# Designing a minibinder against a DUF2007 domain-containing protein

The target was a DUF2007 domain-containing protein from Bacillota.

Target sequence: MYYCENCHLICEGLVCPYCGKTPLRAPKDGDFCYLSTMVSPWGEAMQELLKDAGIRCLTRQARSVLYSVAFGQNHAELELFVPWEDLEQAASLQKSLLTSELVEEAPPDSPDEPS

Starting binder sequence: SEAEELRKILRRLFKILIELQELQQEVEELEEENGDDDAIRELIEMIKEMKKTVIKAIVKVFKLLQKQ

Predicted complex (target, then binder):
């Protein structure tokens, strides 16, 4: 595992696949690492969840200004970054949130799925 | 099960949040069409505060799910 200081990405090799920086170093505590990009309002909910868990989170507006203008603030994309030491926990929280949100209610006539 | 009911509540809270976001956009479009109006601006701020409250509720329900 390696860390790109330019992109804030965890990389598998010594060369950043995004910006080409080399040689990359090992990540260390306090390195802010890219977690994910989330569309509003899910991004804001994730920020609050991380804050509640005591995880620092920095955000950056995605560079797609045309996307934000075309669809308004409601569809703005947020890039989320968390410290290296919290990345595993943050990713687990995000997965749990998305999994909980994706479960759909079974049809009324289905005998097998209470939800 | 309690977990299933909590997940239903969570999904409803996200639907409410999305509706509030769409409502905010509609009122912002109204502001653009009718010019700067104190009442319209205040409505937008009220909707933003409702979104913040719903987000806090989402976190609370999620924490209850984590205890399951």
């Amino acid at each position: 595992m390696y860390y790109c200081e330019n992109c804030h990405l965890i990389c598998e090799g010594l060369v950043c696949p995004y910006c080409g920086k080399t040689p990359l170093r090992a990540p260390k505590d306090g390195d802010f690492c890219y977690l994910s990009t989330m569309v509003s309002p899910w991004g804001e909910a994730m920020q609050e969840l991380l804050k509640d868990a005591g995880i620092r989170c920095l955000t950056r507006q995605a560079r797609s200004v045309l996307y934000s203008v075309a669809f308004g603030q409601n569809h703005a994309e947020l890039e989320l970054f968390v410290p290296w030491e919290d990345l595993e926990q943050a990713a687990s929280l995000q997965k749990s949130l998305l999994t909980s949100e994706l479960v759909e209610e079974a049809p009324p006539d289905s005998p097998d799925e209470p939800s | 099960s309690e977990a299933e009911e909590l997940r239903k509540i969570l999904r409803r809270l996200f639907k409410i949040l999305i509706e509030l976001q769409e409502l905010q956009q509609e009122v912002e479009e109204l502001e653009e069409e009718n010019g700067d109006d104190d009442a319209i601006r205040e409505l937008i701020e009220m909707i933003k505060e409702m979104k913040k409250t719903v987000i806090k509720a989402i976190v609370k329900v999620f924490k209850l799910l984590q205890k399951q």

Nothing was measured in a laboratory: every structure and outcome here was a computed prediction.

## The binding face of the two helices

In round 1, the binder carrying K8R, F14W and Q21G was predicted to underperform the reference (the best design so far, here the starting one). On binder helix 1, Phe14 had packed against target Trp42, Ala45, Leu97 and Glu101, Gln21 had hydrogen-bonded to target Ser40 and Asn74, and Lys8 had made no lasting contact. Tryptophan adds bulk, while glycine removes the side chain and destabilizes helices. The variant could not be placed reliably on the target, leaving the cause open.

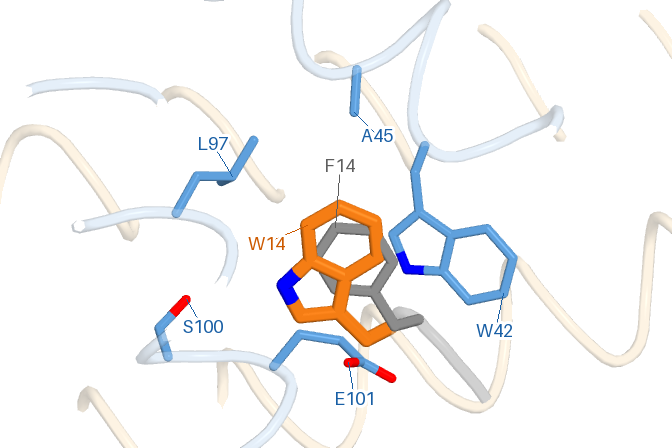
F14W (old side chain gray, new orange) is shown with target Trp42, Ala45, Leu97, Ser100 and Glu101 (blue). In every panel, a dashed line is a polar contact in that particular model; the text goes by what most predictions agree on, which may be fewer bonds.

Relative to the reference, round 2's E4R and F62I variant was predicted to bind worse. Phe62, on binder helix 2, had rested against target Leu49, Ser96 and Leu97, a largely nonpolar patch, whereas binder Glu4 had no steady partner. Isoleucine kept the hydrophobic character in a smaller shape, and arginine reversed a charge. The pose was uncertain, and the two effects could not be separated.

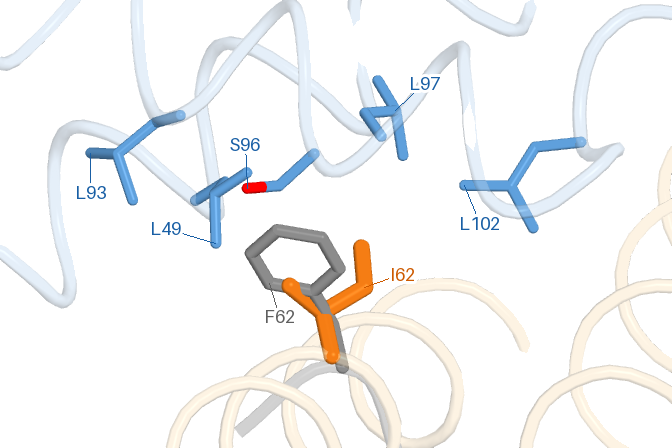
F62I is shown with target Leu49, Leu93, Ser96, Leu97 and Leu102.

In round 3, R11F and V59F were expected to weaken the complex greatly. Binder Arg11 had only grazed target Glu105, but Val59 on helix 2 had nestled against target Glu48, Leu49 and Asp52. No dependable pose emerged. A phenyl ring may have been too large for the valine's place, although the accompanying substitution could also have contributed.

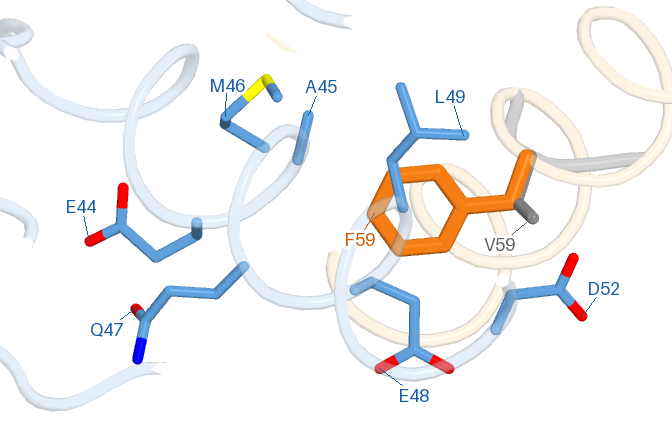
V59F, laid onto the earlier design's pose, is shown with target Ala45, Glu48, Leu49 and Asp52.

If tested, round 4's Q25N and I55D variant would be expected to fall far behind the reference. Binder Gln25 had brushed target Phe71 and Asn74, while Ile55 had packed against target Glu44 and Glu48. Aspartate would replace a nonpolar side chain with a negative charge beside these glutamates. Repulsion was therefore plausible, though the binding geometry was unresolved.

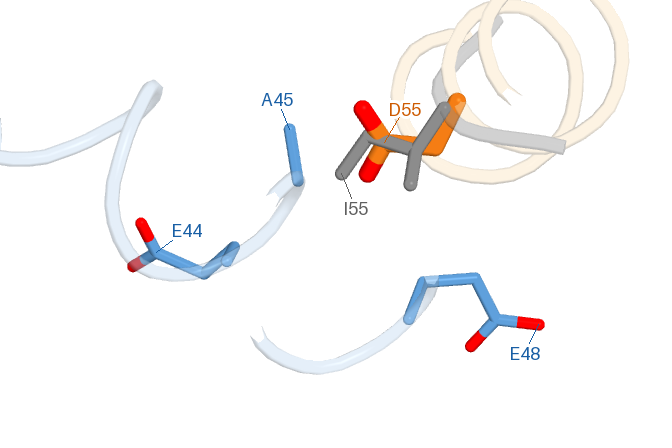
I55D, laid onto the earlier design's pose, is shown with target Glu44, Ala45 and Glu48.

Checked computationally, V59M and K63Y in round 5 looked like a large downgrade. Binder Lys63 had formed a salt bridge with target Asp52, which neutral tyrosine cannot do. Methionine also put a longer chain where binder Val59 had met target Glu48, Leu49 and Asp52. Lost charge pairing or crowding might explain the result, but there was no trustworthy pose to consult.

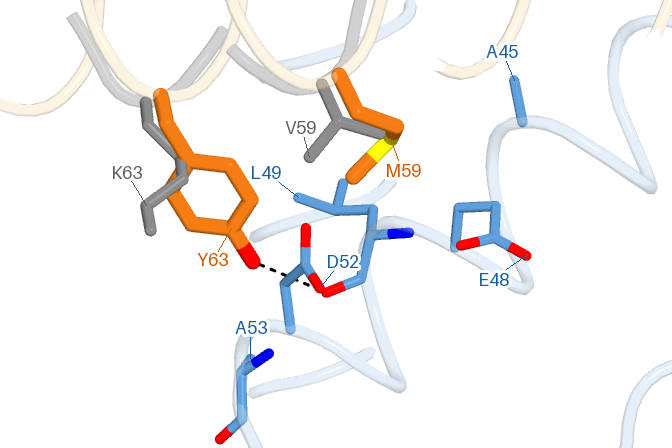
V59M and K63Y are shown with target Glu48, Leu49 and Asp52.

The L10I, F14V and Q66L variant of round 6 was predicted to be a much weaker binder than the reference. Binder Leu10 and Gln66 had lain just within reach of target Ser100 and Ser96, respectively. Valine at position 14 was probably too short to span the gap to target Trp42 and Leu97 as phenylalanine had. This remained an inference, since the variant's position was uncertain.

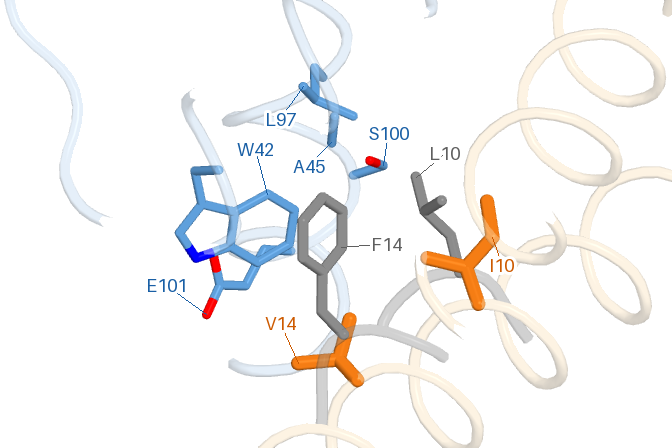
F14V and L10I are shown with target Trp42, Ala45, Leu97, Ser100 and Glu101.

In round 7, the binder carrying F62M alone was predicted to underperform the reference, and it lacked a convincing pose. Methionine is hydrophobic but flexible, and may have settled less well than the ring against target Leu49, Ser96 and Leu97. Nonpolar character by itself seemed insufficient at this position.

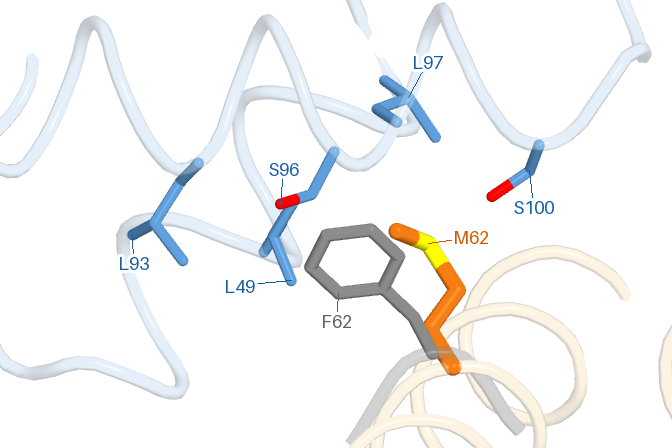
F62M is shown with target Leu49, Leu93, Ser96, Leu97 and Ser100.

## Helix 1 and the target's loops

Relative to the reference, round 8's E4D and E22R variant was predicted to bind less well. Binder position 4 had no stable contact before or after, and Arg22 lost only the glancing touch that Glu22 had made with target Asn74. The contacts did not explain the decline.

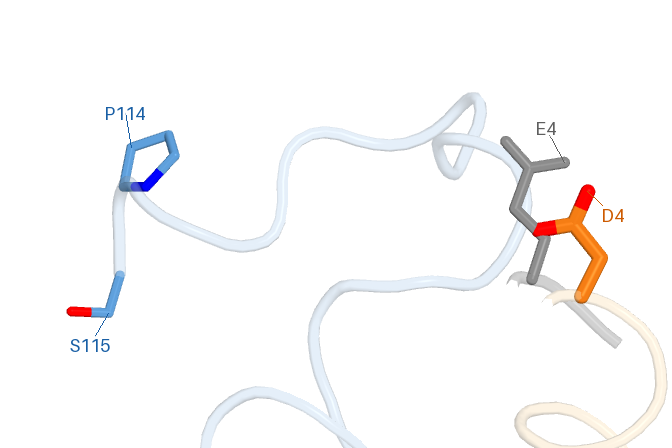
E4D is shown with target Pro114 and Ser115.

In round 9, F14L, Q21R and F62L were expected to weaken the complex severely. Both binder phenylalanines, which had flanked target Leu97, became smaller leucines. A long, charged arginine also replaced the binder glutamine that had hydrogen-bonded to target Ser40 and Asn74. With several contact sites disturbed and no reliable pose, no single substitution could be blamed.

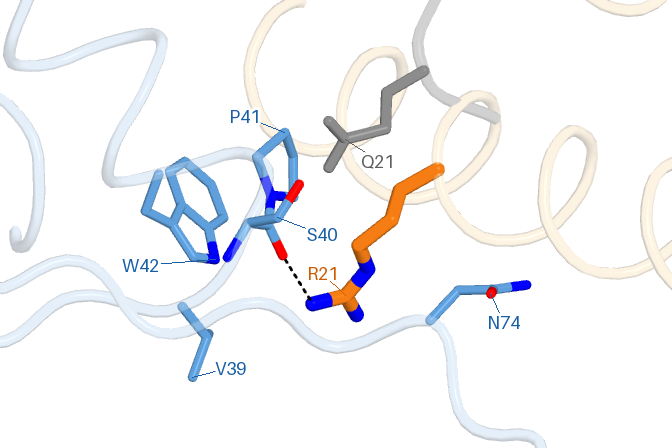
Q21R is shown with target Val39, Ser40, Pro41, Trp42 and Asn74.

If tested, round 10's F14K and I18Q variant would be expected to come out ahead, and it became the reference. Binder Lys14 still packed against target Trp42 and now hydrogen-bonded to target Ser100 and the backbone of Leu97. Lysine may have suited this junction of helix and loop because it combines a nonpolar stem with a hydrogen-bonding tip.

Binder Gln18 only skimmed target Trp42, whereas Ile18 had packed against both Pro41 and Trp42. The pose shifted: binder Leu17 reached target Trp42, binder Ile55 reached target Ala45, and binder Gln21 lost its bond to the backbone of target Asn74. The credit belonged to the pair of substitutions.

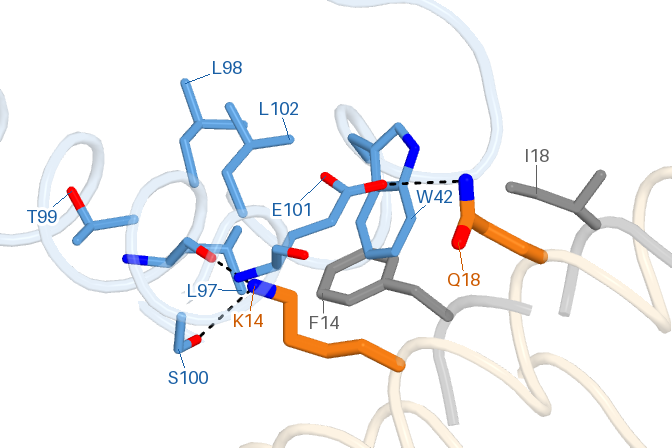
F14K and I18Q are shown with target Trp42, Leu97, Leu98, Ser100 and Glu101.

## Helix 2 and the surface around target Asp52

Evaluated by computation, K51E, I55V and K63R in round 11 looked like a steep step down. Binder Lys51 had scarcely met target Pro41, and glutamate there brought negative charge toward an acidic surface. Valine shortened the binder side chain lying on target Glu44, Ala45 and Glu48. Arginine kept the charge that had paired with target Asp52 but changed its geometry. No clear pose distinguished these possible causes.

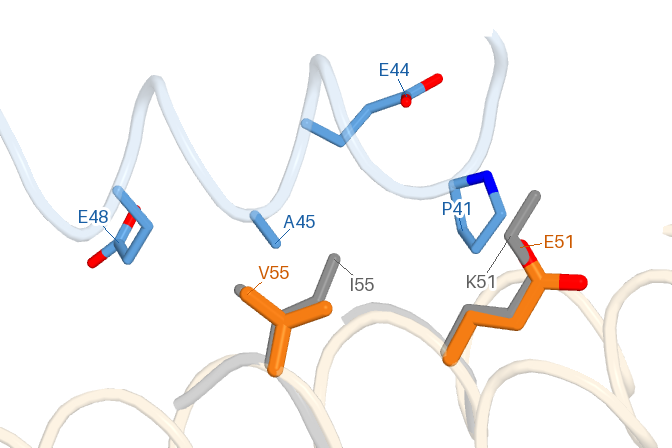
I55V and K51E, laid onto the earlier design's pose, are shown with target Pro41, Glu44, Ala45 and Glu48.

The F62R variant of round 12 was predicted to be a far weaker binder than the reference. Binder Arg62 still lay against target Leu49 and hydrogen-bonded to Ser96, but the packing with Leu97 was gone. The new bond apparently could not compensate for losing that packing and placing a charge among leucines.

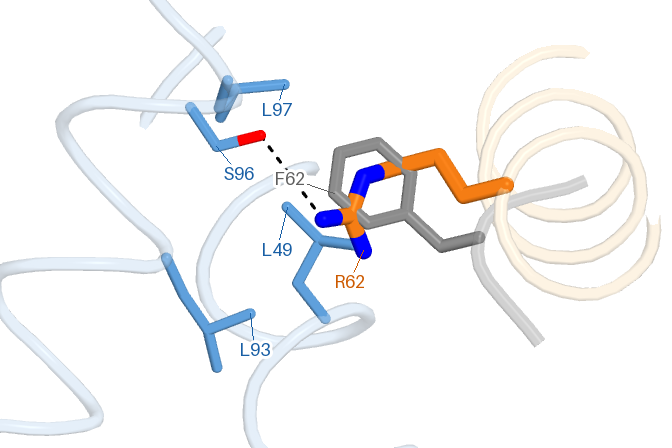
F62R is shown with target Leu49, Leu93, Ser96 and Leu97.

In round 13, the binder carrying Q66R was predicted to outperform the reference and replaced it. Gln66, near the end of helix 2, had no persistent contact in that design. Arginine formed a salt bridge with target Asp52 and packed against target Leu102, while binder Arg7 gained contact with target Glu101. One helical turn from position 62, a long cationic side chain could evidently reach an acidic partner without sacrificing nonpolar packing.

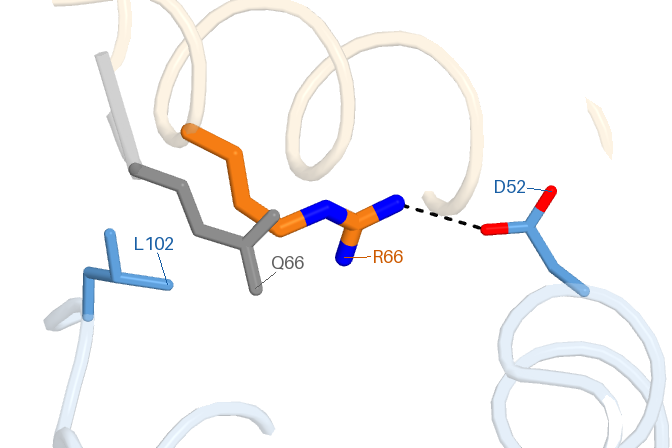
Q66R is shown with target Asp52 and Leu102.

## The start of helix 1 and the patch at target Leu97

Relative to the new reference, E4R in round 14 was predicted to bind worse. Neither residue at binder position 4 held a target contact, yet the pose moved. Binder Lys14 gained packing on target Leu97 but lost a hydrogen bond to the Leu98 backbone, and binder Arg7 and Arg66 left target Glu101 and Leu102, respectively. The effect seemed indirect, and it suggested that E4R could have contributed to the decline in round 2.

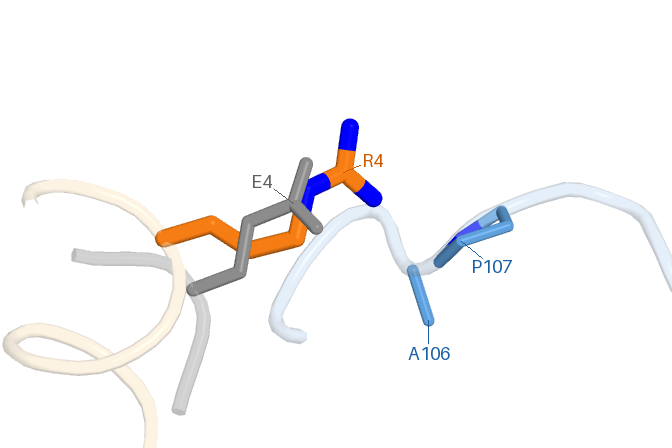
E4R is shown with target Ala106 and Pro107.

In round 15, R7M and I58V were expected to weaken the complex. Binder Met7 kept arginine's contact with target Glu101 and added Ser100, while position 58 stayed at the fringe of target Leu97. Binder Arg66 lost its contact with target Leu102. These small differences gave no clear explanation.

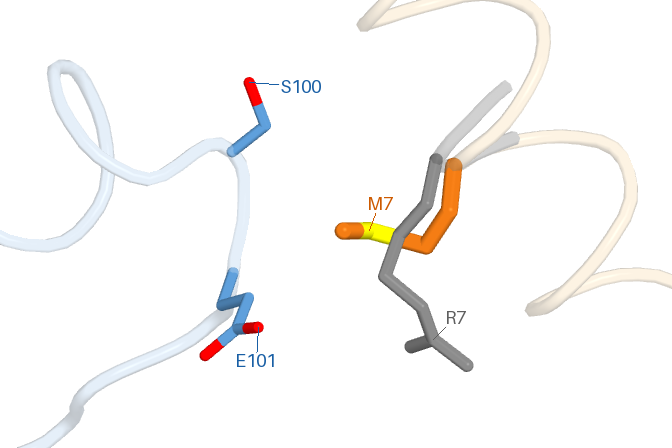
R7M is shown with target Ser100 and Glu101.

If tested, round 16's R7Q, E29R and F62I variant should, by prediction, come out ahead, and all three substitutions were carried forward. Binder Gln7 packed on target Leu102 instead of Glu101, and position 29 remained free of steady contacts. Binder Ile62 preserved the packing against target Leu49, Ser96 and Leu97, so an aromatic ring was not essential there.

Binder Arg66 left target Leu102, packed on Leu93 and hydrogen-bonded to Ser92 and Ser96, perhaps using room freed by the smaller isoleucine. Binder Leu10 lost contact with target Ser100, and binder Gln18 lost a hydrogen bond to target Trp42. F62I had also appeared in round 2, with different companions and a poorer prediction, so its own contribution stayed unknown.

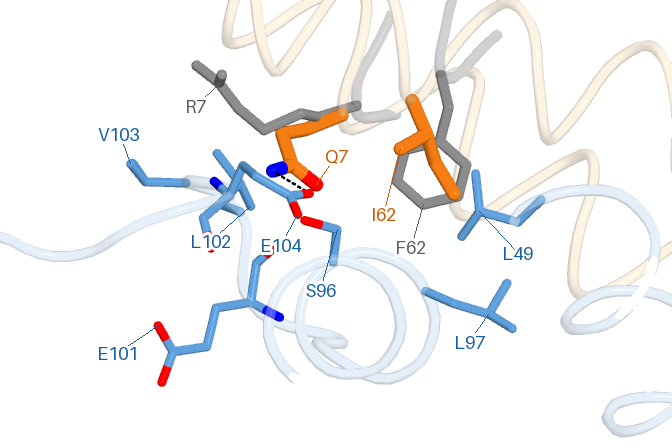
F62I and R7Q are shown with target Leu49, Ser96, Leu97, Glu101 and Leu102.

## Contacts at target Pro41 and Trp42

In computation, round 17's K14I and L17M looked like a major downgrade. Binder Lys14 had packed on target Trp42 and bonded to the Leu97 backbone, and binder Leu17 had covered target Pro41 and Trp42. Isoleucine has neither lysine's reach nor its hydrogen-bonding tip, which may have mattered, but the variant could not be positioned with confidence.

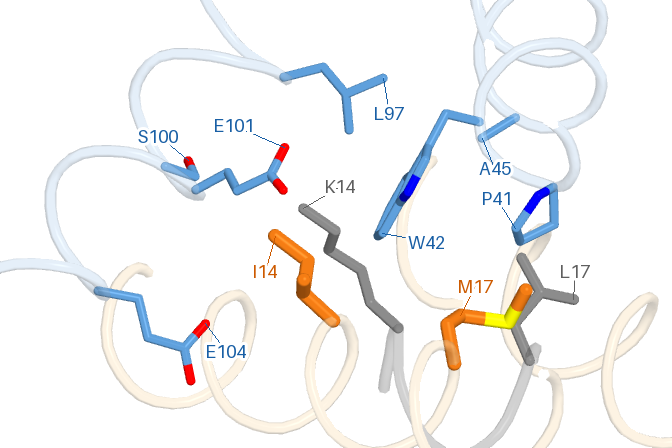
K14I and L17M are shown with target Pro41, Trp42, Ala45, Leu97 and Ser100.

The L17M and K63H variant of round 18 was predicted to be a much weaker binder than the reference. Binder Met17 retained the packing on target Pro41 and Trp42, though binder Gln21 no longer packed on target Ser40. Binder His63, probably neutral, offered target Asp52 a hydrogen bond in place of lysine's salt bridge. That exchange was a plausible cause, but L17M, shared with round 17, could not be excluded.

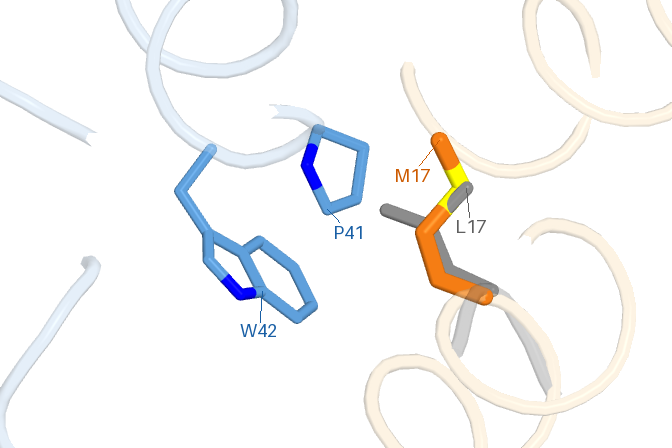
L17M is shown with target Pro41 and Trp42, with the old binder laid onto the new pose.

## What the target wanted from a binder

The best design came from round 16 and differed from the start by R7Q, F14K, I18Q, E29R, F62I and Q66R. It was predicted to bind far better, with a confidently modelled interface.

Final binder sequence: SEAEELQKILRRLKKILQELQELQQEVERLEEENGDDDAIRELIEMIKEMKKTVIKAIVKVIKLLRKQ

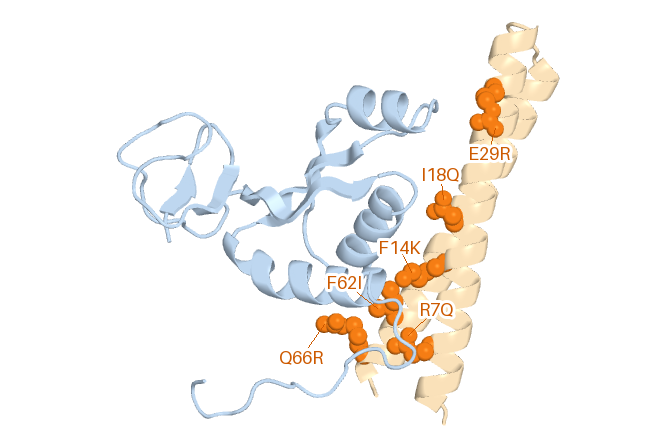
The whole final complex is shown with the target pale blue, the binder pale orange and the side chains that differ from the start as orange spheres.

On binder helix 2, the predictions favored compact, branched hydrophobic residues: Ile55 against target Glu44, Ala45 and Glu48, Val59 against Glu48, Leu49 and Asp52, and Ile62 against Leu49, Ser96 and Leu97. Beside them, they favored long cationic side chains, with binder Lys63 paired to target Asp52 and binder Arg66 reaching target Ser92, Leu93 and Ser96.

On helix 1, they favored Lys14, with its stem on target Trp42 and a hydrogen bond to the Leu97 backbone, and nonpolar Leu17 over target Pro41 and Trp42. Glutamines lined the target's loops: binder Gln7 at Leu102, Gln21 at Ser40 and Pro41, and Gln25 hydrogen-bonded to His75.

The clearest substitutions to avoid, each predicted to be harmful alone, were arginine or methionine at binder position 62 and arginine at position 4. More tentatively, because the evidence came from combinations, the predictions disfavored aliphatic residues at 14, methionine at 17, acidic residues at 51 or 55, larger residues at 59 and replacement of Lys63.